Fitting a helical minibinder to MntR

This site on MntR, a bacterial transcriptional regulator, poses a mixed chemical problem. Its helices and loops set greasy and aromatic side chains beside charged ones, so a binder has to cover nonpolar surface while accommodating acids and bases. Every structure and binding outcome here is computed, and none is measured.

The target sequence: MTVPTPSMEDYLERIYRLIEEKGYARVSDIAEALEVHPSSVTKMVQKLDQRKYLVYEKYRGLVLTPKGRKIGKRLVDRHALLEEFLRIIGVNEDQIYADVEGIEHHLSWDSITCIGYLVQYFKADPERIKELRRLKEADEREMESDEPNPSSLEG

The 92-residue starting binder: MTLEEQLKEVQKEADKLVKKIKAISGLDADGKQLGEAKEHFLSVVADKLRKAREKSGEEQDELLEELIEYMEFMLGIMERQYKRVDKKIKAQ

Computed backbone of the complex, before any changes:
Amino acid sequence: MTVPTPSMEDYLERIYRLIEEKGYARVSDIAEALEVHPSSVTKMVQKLDQRKYLVYEKYRGLVLTPKGRKIGKRLVDRHALLEEFLRIIGVNEDQIYADVEGIEHHLSWDSITCIGYLVQYFKADPERIKELRRLKEADEREMESDEPNPSSLEG
Amino acid sequence: MTLEEQLKEVQKEADKLVKKIKAISGLDADGKQLGEAKEHFLSVVADKLRKAREKSGEEQDELLEELIEYMEFMLGIMERQYKRVDKKIKAQ
């Protein structure tokens, strides 16, 4: 296999984040973060070792390989990209985390790549984001603008 | 630049950062956690270097490349952590 399974992805992403946060990742840290039993963590870490994503030694802990670091960063970046995408389209900040958690495992990498280009497009010119949000409001404003405008009648 | 020169350069950067972290590692909980990261890093570097030196030729070169990449990755992380903790301490 050249790509990790969804379960392996969850572990690699969390391991990468723990290393970014603490400088190491212990089985207990992973178990707490993923809300799973430490024995499940040990089994998955051994599978990730077998697949060459990391090296695991019981008393020394785990170290991501270059392959594991590359994929772990990609997964962390995916989560961040989806958060930014939802923010751009106007999703409330307090809902973004839950919504990303709900969708990130259901998107192909092709979809993620395309969303990345869309985010680049909107970020290249801040007016593009403003225009996106104004489209519906422009229609609503047209309905409301049937009311007389005092300043336009004074000519 | 050769692998031995690259290793020397990254070791110099590691020595500088390790000293900085040691100076703050006992000051608060964040410093303690960063000190633990430093100790983990040093343990892994020592092990990888020992394993690399047990080999020769291309096998050794591959292990040294892995060690250098590991060190560069971890030094980036720990430098960011150090700056955050140091800034917090100086803000007191």

The binder's second helix faces the target's loops around Tyr24 and Val63, while its third meets the target's helical Tyr16, Ile19, Pro66 and Arg69. Each variant is made from, and compared with, the best design so far, called the working design.

1. Q: How does predicted affinity respond to H40F/S43E? A: It rises. On the binder's second helix, His40 rests only against the target's Tyr24, whereas Phe40 also reaches Tyr59, Gly61 and Val63. Binder position 43 trades a hydrogen bond to the target's Arg60 for contact with Tyr59. The binder's Val44 and Asp47 also engage Tyr59, though Asp47 loses its salt bridge to Arg60. Fuller coverage of the loop probably helps, but neither change can take sole credit. Both enter the working design.

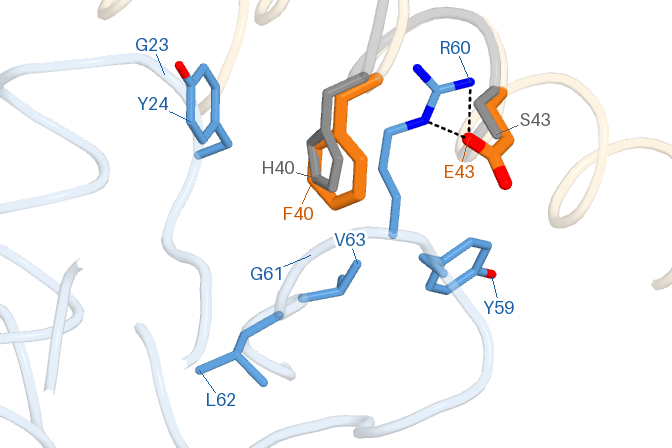
H40F/S43E near the target's Tyr24, Tyr59, Arg60 and Val63, with old side chains gray, new ones orange and target residues blue. Throughout, dashed lines are the polar contacts of just the one model drawn; some don't hold up in repeat predictions, and the text doesn't count them.

2. Q: Is F73E/Q81Y likely to hurt the interaction? A: Yes, the prediction is much worse. On the binder's third helix, Phe73 lies against the target's Tyr16, Ile19 and Arg69; Glu73 keeps only Arg69, forming a salt bridge. The binder's Gln81 hydrogen-bonds to the backbone of the target's Glu20 and Glu21, whereas Tyr81 just leans on Lys22. Either loss could be responsible.

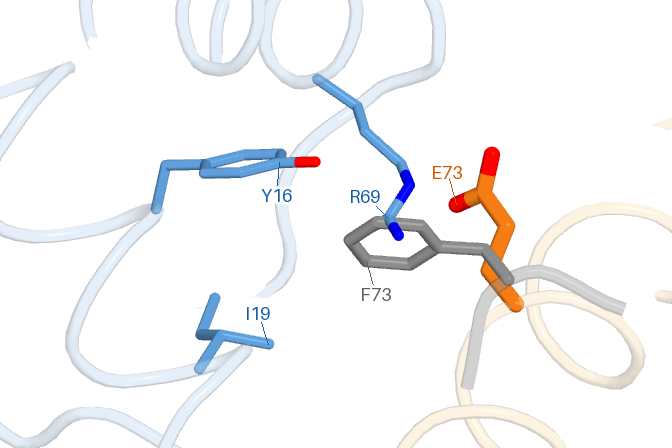
F73E beside the target's Tyr16, Ile19 and Arg69.

3. Q: With K16R/F41I as the only difference, would binding stay the same? A: No, predicted binding drops sharply. Neither Lys16, on the binder's first helix, nor Phe41, on its second, steadily touches the target. Arg16 stays clear too, and Ile41 merely grazes the target's Gly23. Yet the binder's Gln33, Ala37 and Val44 all lose contacts. Disturbed packing within the binder is possible, but the cause is unclear.

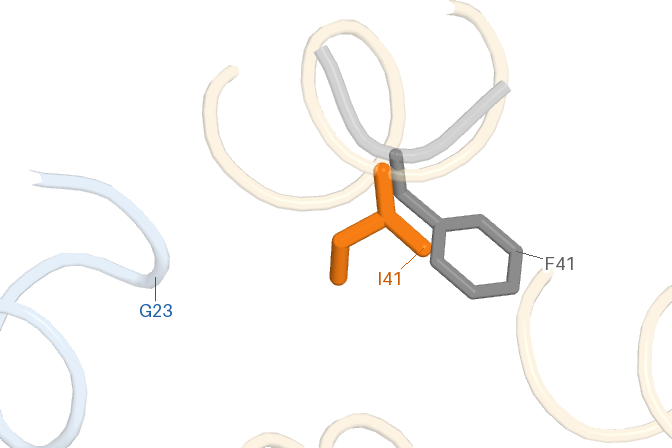
F41I and the target's Gly23.

4. Q: After V44S, does the binder hold on more or less avidly? A: Far less avidly, the model predicts. The binder's Val44 nestles against the target's Tyr59 and Val63, while the smaller, polar Ser44 only brushes Val63. The binder's Phe40 and Asp47 lose Tyr59 as well, suggesting that this valine supports a whole cluster of contacts.

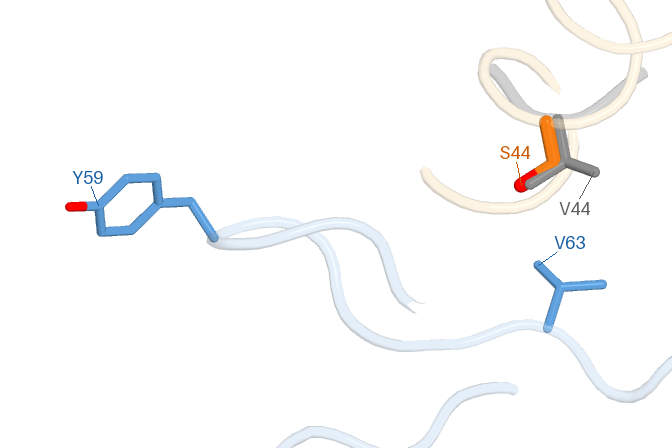
V44S with the target's Tyr59 and Val63.

5. Q: Is K48L likely to harm binding? A: No, it is predicted to be neutral. Lys48, on the binder's second helix, skims the target's Tyr59 and Val63, and Leu48 skims only Tyr59. A greasier side chain apparently gains little when it covers so little target. The working design keeps lysine.

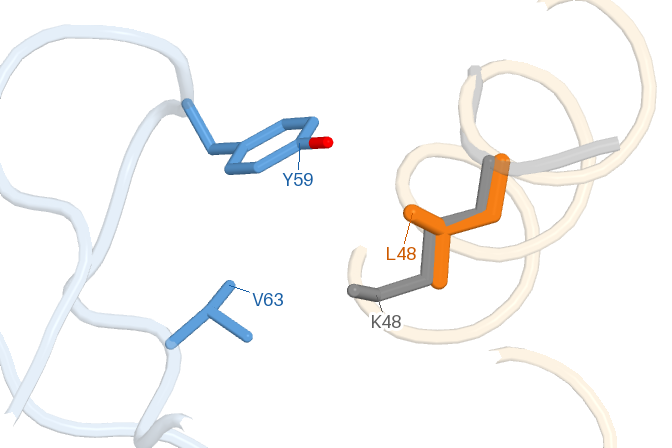
K48L near the target's Tyr59 and Val63.

6. Q: Would F73E alone help or hurt? A: It hurts badly in the prediction. The binder's Glu73 again pairs with the target's Arg69 but gives up the ring's contacts with Tyr16 and Ile19. This change suffices for a large loss without Q81Y. An exposed salt bridge, competing with water, seems a poor substitute for buried nonpolar surface.

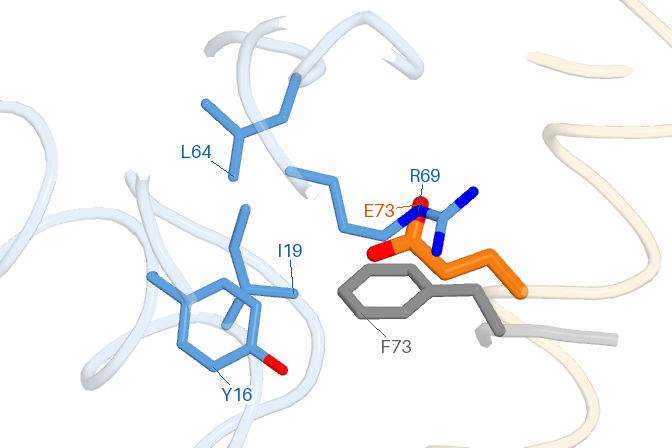
F73E among the target's Tyr16, Ile19, Leu64 and Arg69.

7. Q: What does A37I do to predicted affinity? A: It falls steeply. Ala37, on the binder's second helix, sits against the target's Gly23 and Tyr24. With isoleucine, the model cannot place the binder reliably, so there are no new contacts to interpret. Glycine lets a helix approach closely, and a branched side chain probably needs more room than that leaves.

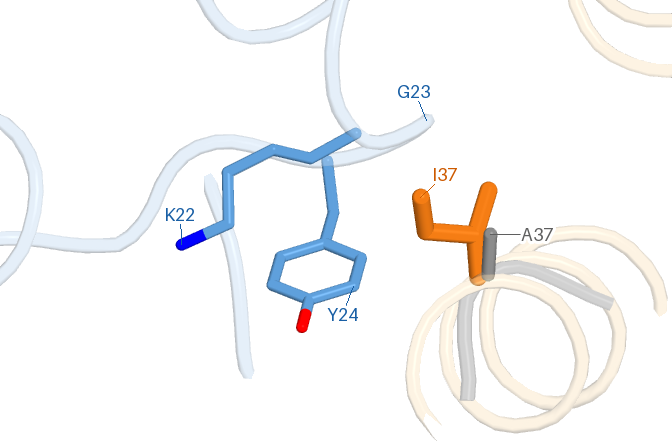
A37I, with the variant overlaid on the earlier pose, by the target's Lys22, Gly23 and Tyr24.

8. Q: Should we expect F40N to hurt the interaction? A: Yes, it is predicted to hurt a great deal. The binder's Phe40 spans the target's Tyr24, Tyr59, Gly61 and Val63, but Asn40 makes only glancing contact with Gly23, Tyr24 and Arg60. The binder shifts, and its Asp47 loses the hydrogen bond to Tyr59. A small amide apparently cannot fill the space between these loops.

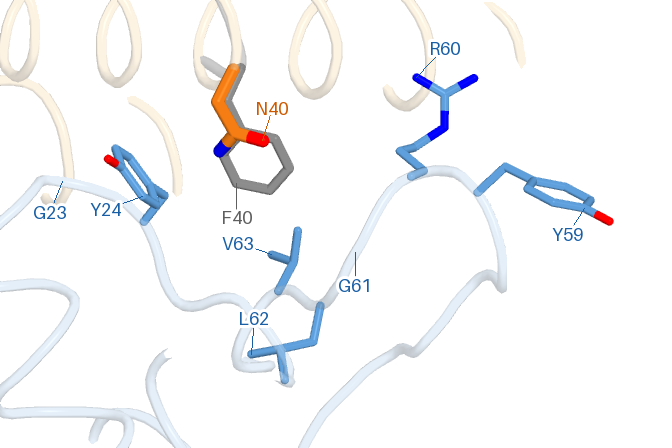
F40N amid the target's Tyr24, Tyr59, Arg60, Gly61 and Val63.

9. Q: If K51E were the only difference, would binding be unchanged? A: No, predicted binding increases. In the working design, Lys51 on the binder's second helix lies near the target's Lys58, positive against positive. Glu51 forms a salt bridge with it instead. Turning repulsion into attraction, with no other contact lost, plausibly explains the gain. K51E joins the working design.

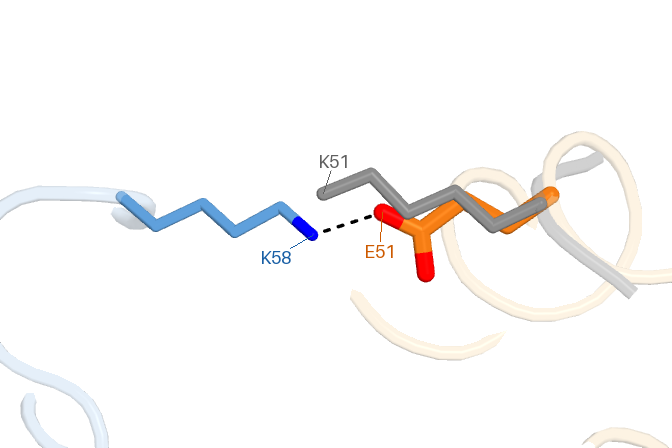
K51E and the target's Lys58.

10. Q: Does Q33E/A37I make binding more or less avid? A: Much less avid, by prediction. The binder's Gln33 normally rests on the target's Lys22 and Tyr24, with Ala37 a helical turn away. The variant has no dependable docking arrangement. Since A37I had that effect alone, we learn little about Glu33.

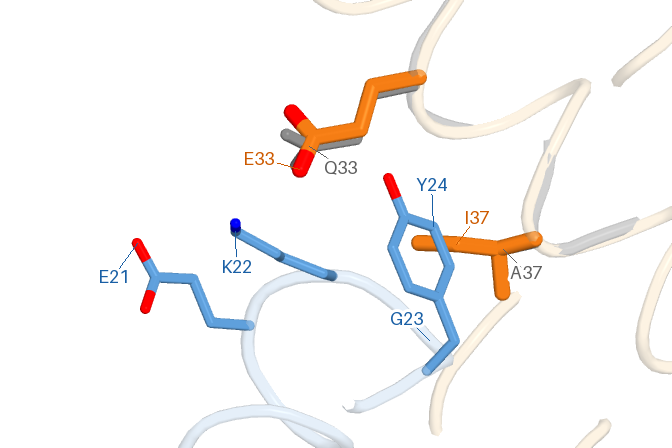
Q33E/A37I, with the variant overlaid on the earlier pose, near the target's Lys22, Gly23 and Tyr24.

11. Q: Is A37I likely to be harmful now that the binder carries Glu51? A: Yes, the computed loss is large. Ile37 does contact the target's Gly23 and Tyr24, as alanine does, but the binder moves. Its Glu36 and Phe40 lose their hold on Tyr24, and Phe40 meets the target's Val55. The extra bulk seems to fit only by displacing the helix.

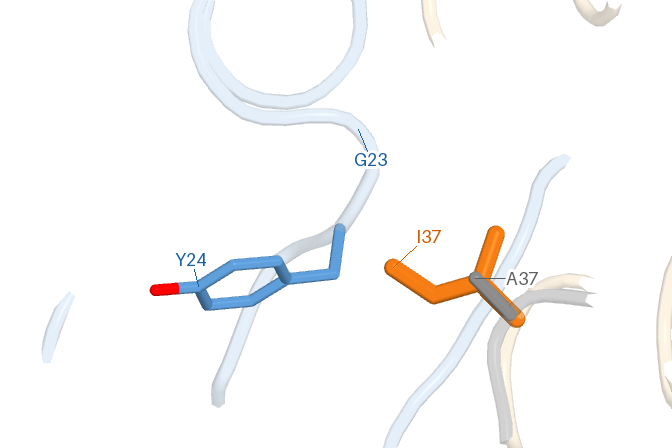
A37I, with the old binder overlaid on the new pose, against the target's Gly23 and Tyr24.

12. Q: Would Q81Y by itself help or hurt? A: The model says it hurts severely. The binder's Gln81 touches the target's Lys22 and hydrogen-bonds to the backbone of Glu20 and Glu21; Tyr81 scarcely reaches Lys22. A new bond from the binder's Arg84 to the Glu21 backbone does not compensate. A flexible amide likely suits this helix end better than a rigid ring.

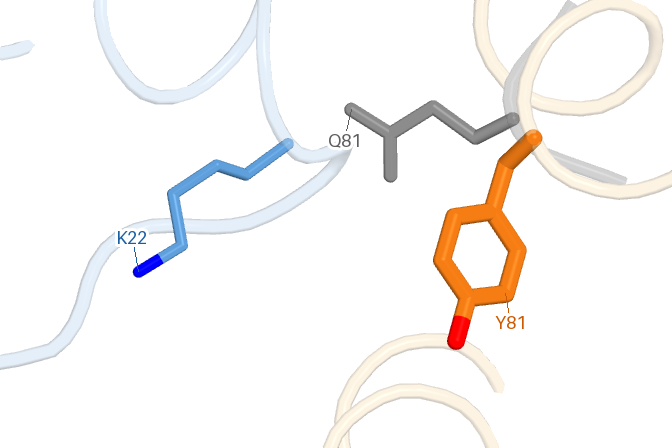
Q81Y, with the old binder overlaid on the new pose, beside the target's Lys22.

13. Q: How does predicted affinity change with G35L/F73E? A: It falls. Position 35, on the binder's second helix, has no lasting target contact as glycine or leucine. The binder's Glu73 again bridges to the target's Arg69 while losing Tyr16 and Ile19, and here sits near the like-charged Glu20. The loss is milder than in variant 6, but the working design has changed too, so Leu35 cannot be credited.

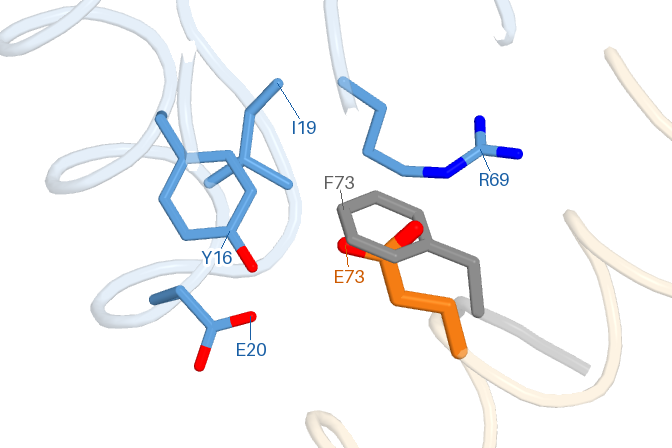
F73E with the target's Tyr16, Ile19, Glu20 and Arg69.

14. Q: Is Y70D expected to hurt the interaction? A: Yes, the prediction worsens. Tyr70, on the binder's third helix, covers the target's Val63, whereas Asp70 forms a salt bridge with Arg69. The binder's Met74 also loses the target's Ile19 and Gly23. As at position 73, an ion pair seems not to repay lost nonpolar contact.

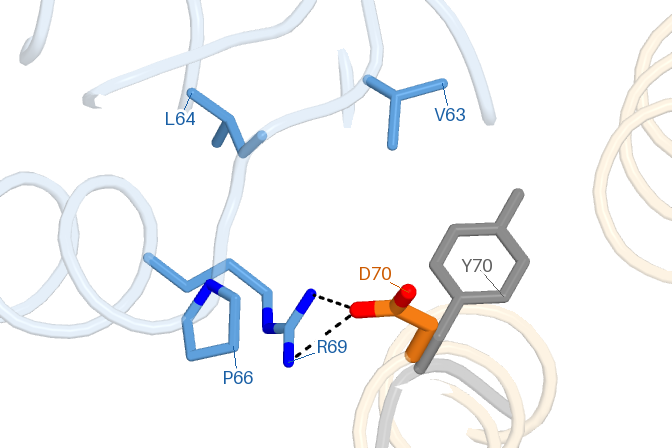
Y70D near the target's Val63, Pro66 and Arg69.

15. Q: With only A37K/E43Y different, would binding remain the same? A: No, predicted binding decreases greatly. The changes replace the binder's snug Ala37 and its Glu43, which in the working design touches the target's Tyr59 and pairs with Arg60. The model finds no trustworthy placement. Crowding by Lys37 would fit the isoleucine results, but Tyr43 may contribute.

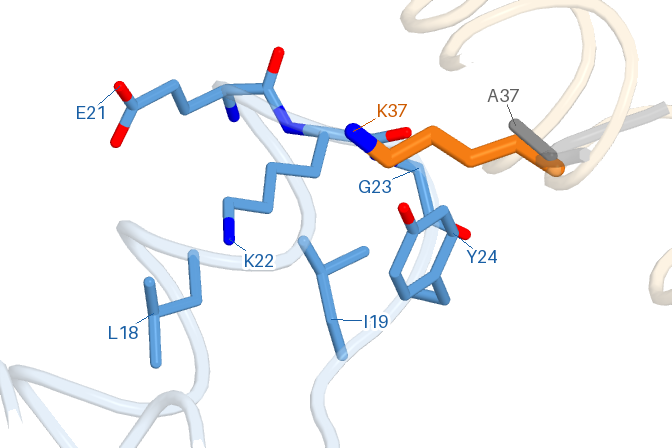
A37K, with the variant overlaid on the earlier pose, by the target's Lys22, Gly23 and Tyr24.

16. Q: After E39S/D47M, is binding more or less avid? A: Neither; predicted binding is about the same. On the binder's second helix, Glu39 only grazes the target's Arg60, and Ser39 makes no steady contact. The binder's Asp47 forms a salt bridge with the target's Lys58 and a hydrogen bond with Tyr59, while Met47 lies against both. Nonpolar contact may offset the lost polar bonds. Neither change is kept.

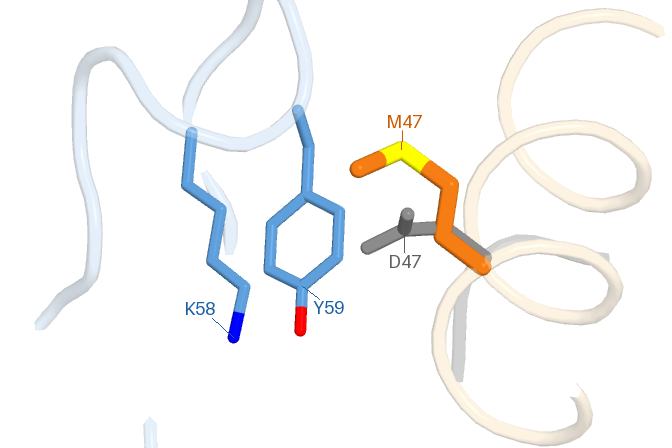
D47M beside the target's Lys58 and Tyr59.

17. Q: Is F73Q likely to harm binding? A: Yes, it is predicted to be harmful. The binder's Gln73 hydrogen-bonds to the target's Arg69 but, unlike phenylalanine, misses Tyr16 and Ile19. Since a neutral amide also loses ground, glutamate's charge is probably not the whole problem; the missing ring is the common factor.

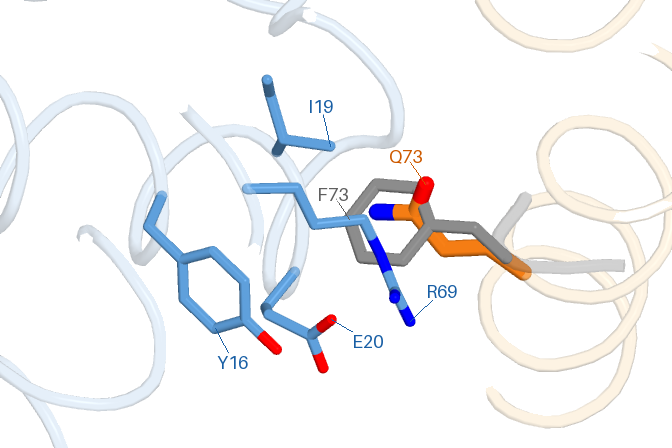
F73Q among the target's Tyr16, Ile19, Glu20 and Arg69.

18. Q: Would K48V help or hurt? A: It is predicted to hurt. The binder's Lys48 just brushes the target's Tyr59, whereas Val48 meets Pro66 in a shifted pose. The binder's Gln33, Glu36 and Ala37 lose contacts with the target's Lys22, Tyr24 and Gly23, respectively. Leucine was tolerated here, so valine's branching near the backbone might disturb the helix, though the contacts do not establish why.

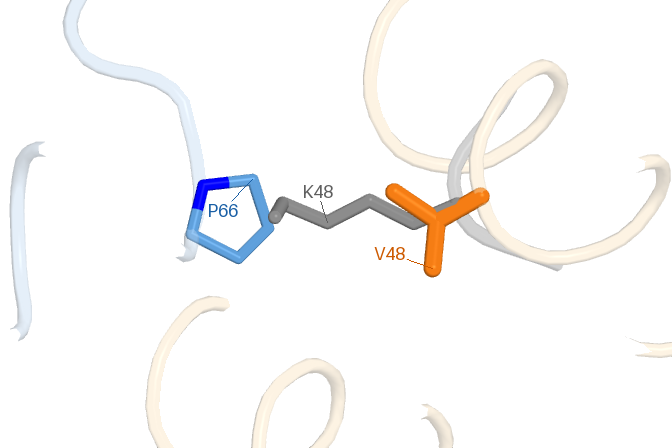
K48V, with the old binder overlaid on the new pose, near the target's Pro66.

The best design overall is variant 9, carrying H40F/S43E/K51E. It is predicted to bind far better than the start, with a confidently modelled interface.

The final sequence: MTLEEQLKEVQKEADKLVKKIKAISGLDADGKQLGEAKEFFLEVVADKLREAREKSGEEQDELLEELIEYMEFMLGIMERQYKRVDKKIKAQ

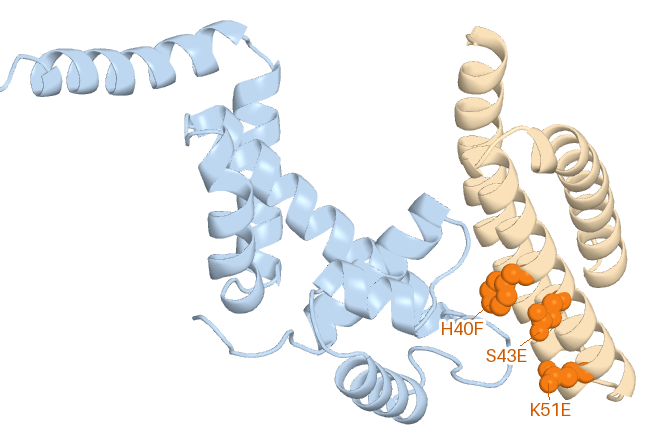
The whole final complex, with the target pale blue, the binder pale orange and side chains that differ from the start as orange spheres.

What does MntR want from a binder? The predictions favor nonpolar coverage: an aromatic ring at binder position 40 between the target's Tyr24 and Tyr59, valine at 44 against Tyr59 and Val63, tyrosine at 70 over Val63, and phenylalanine at 73 against Tyr16 and Ile19. The binder's Met74 and Ile77 also cover Ile19, though neither was varied.

Around that core, they favor a small residue at binder position 37 opposite the target's Gly23, glutamine at 81 for backbone hydrogen bonds, and an acid at 51 facing Lys58. The binder's Glu43 pairs with the target's Arg60, but was never tested alone. Binder positions 39 and 47 tolerate a joint change, and 48 accepts leucine but fares worse with valine. The predictions argue against bulk at 37, small polar residues at 40 or 44, tyrosine at 81, and trading the rings at 70 or 73 for polar bonds to the target's Arg69.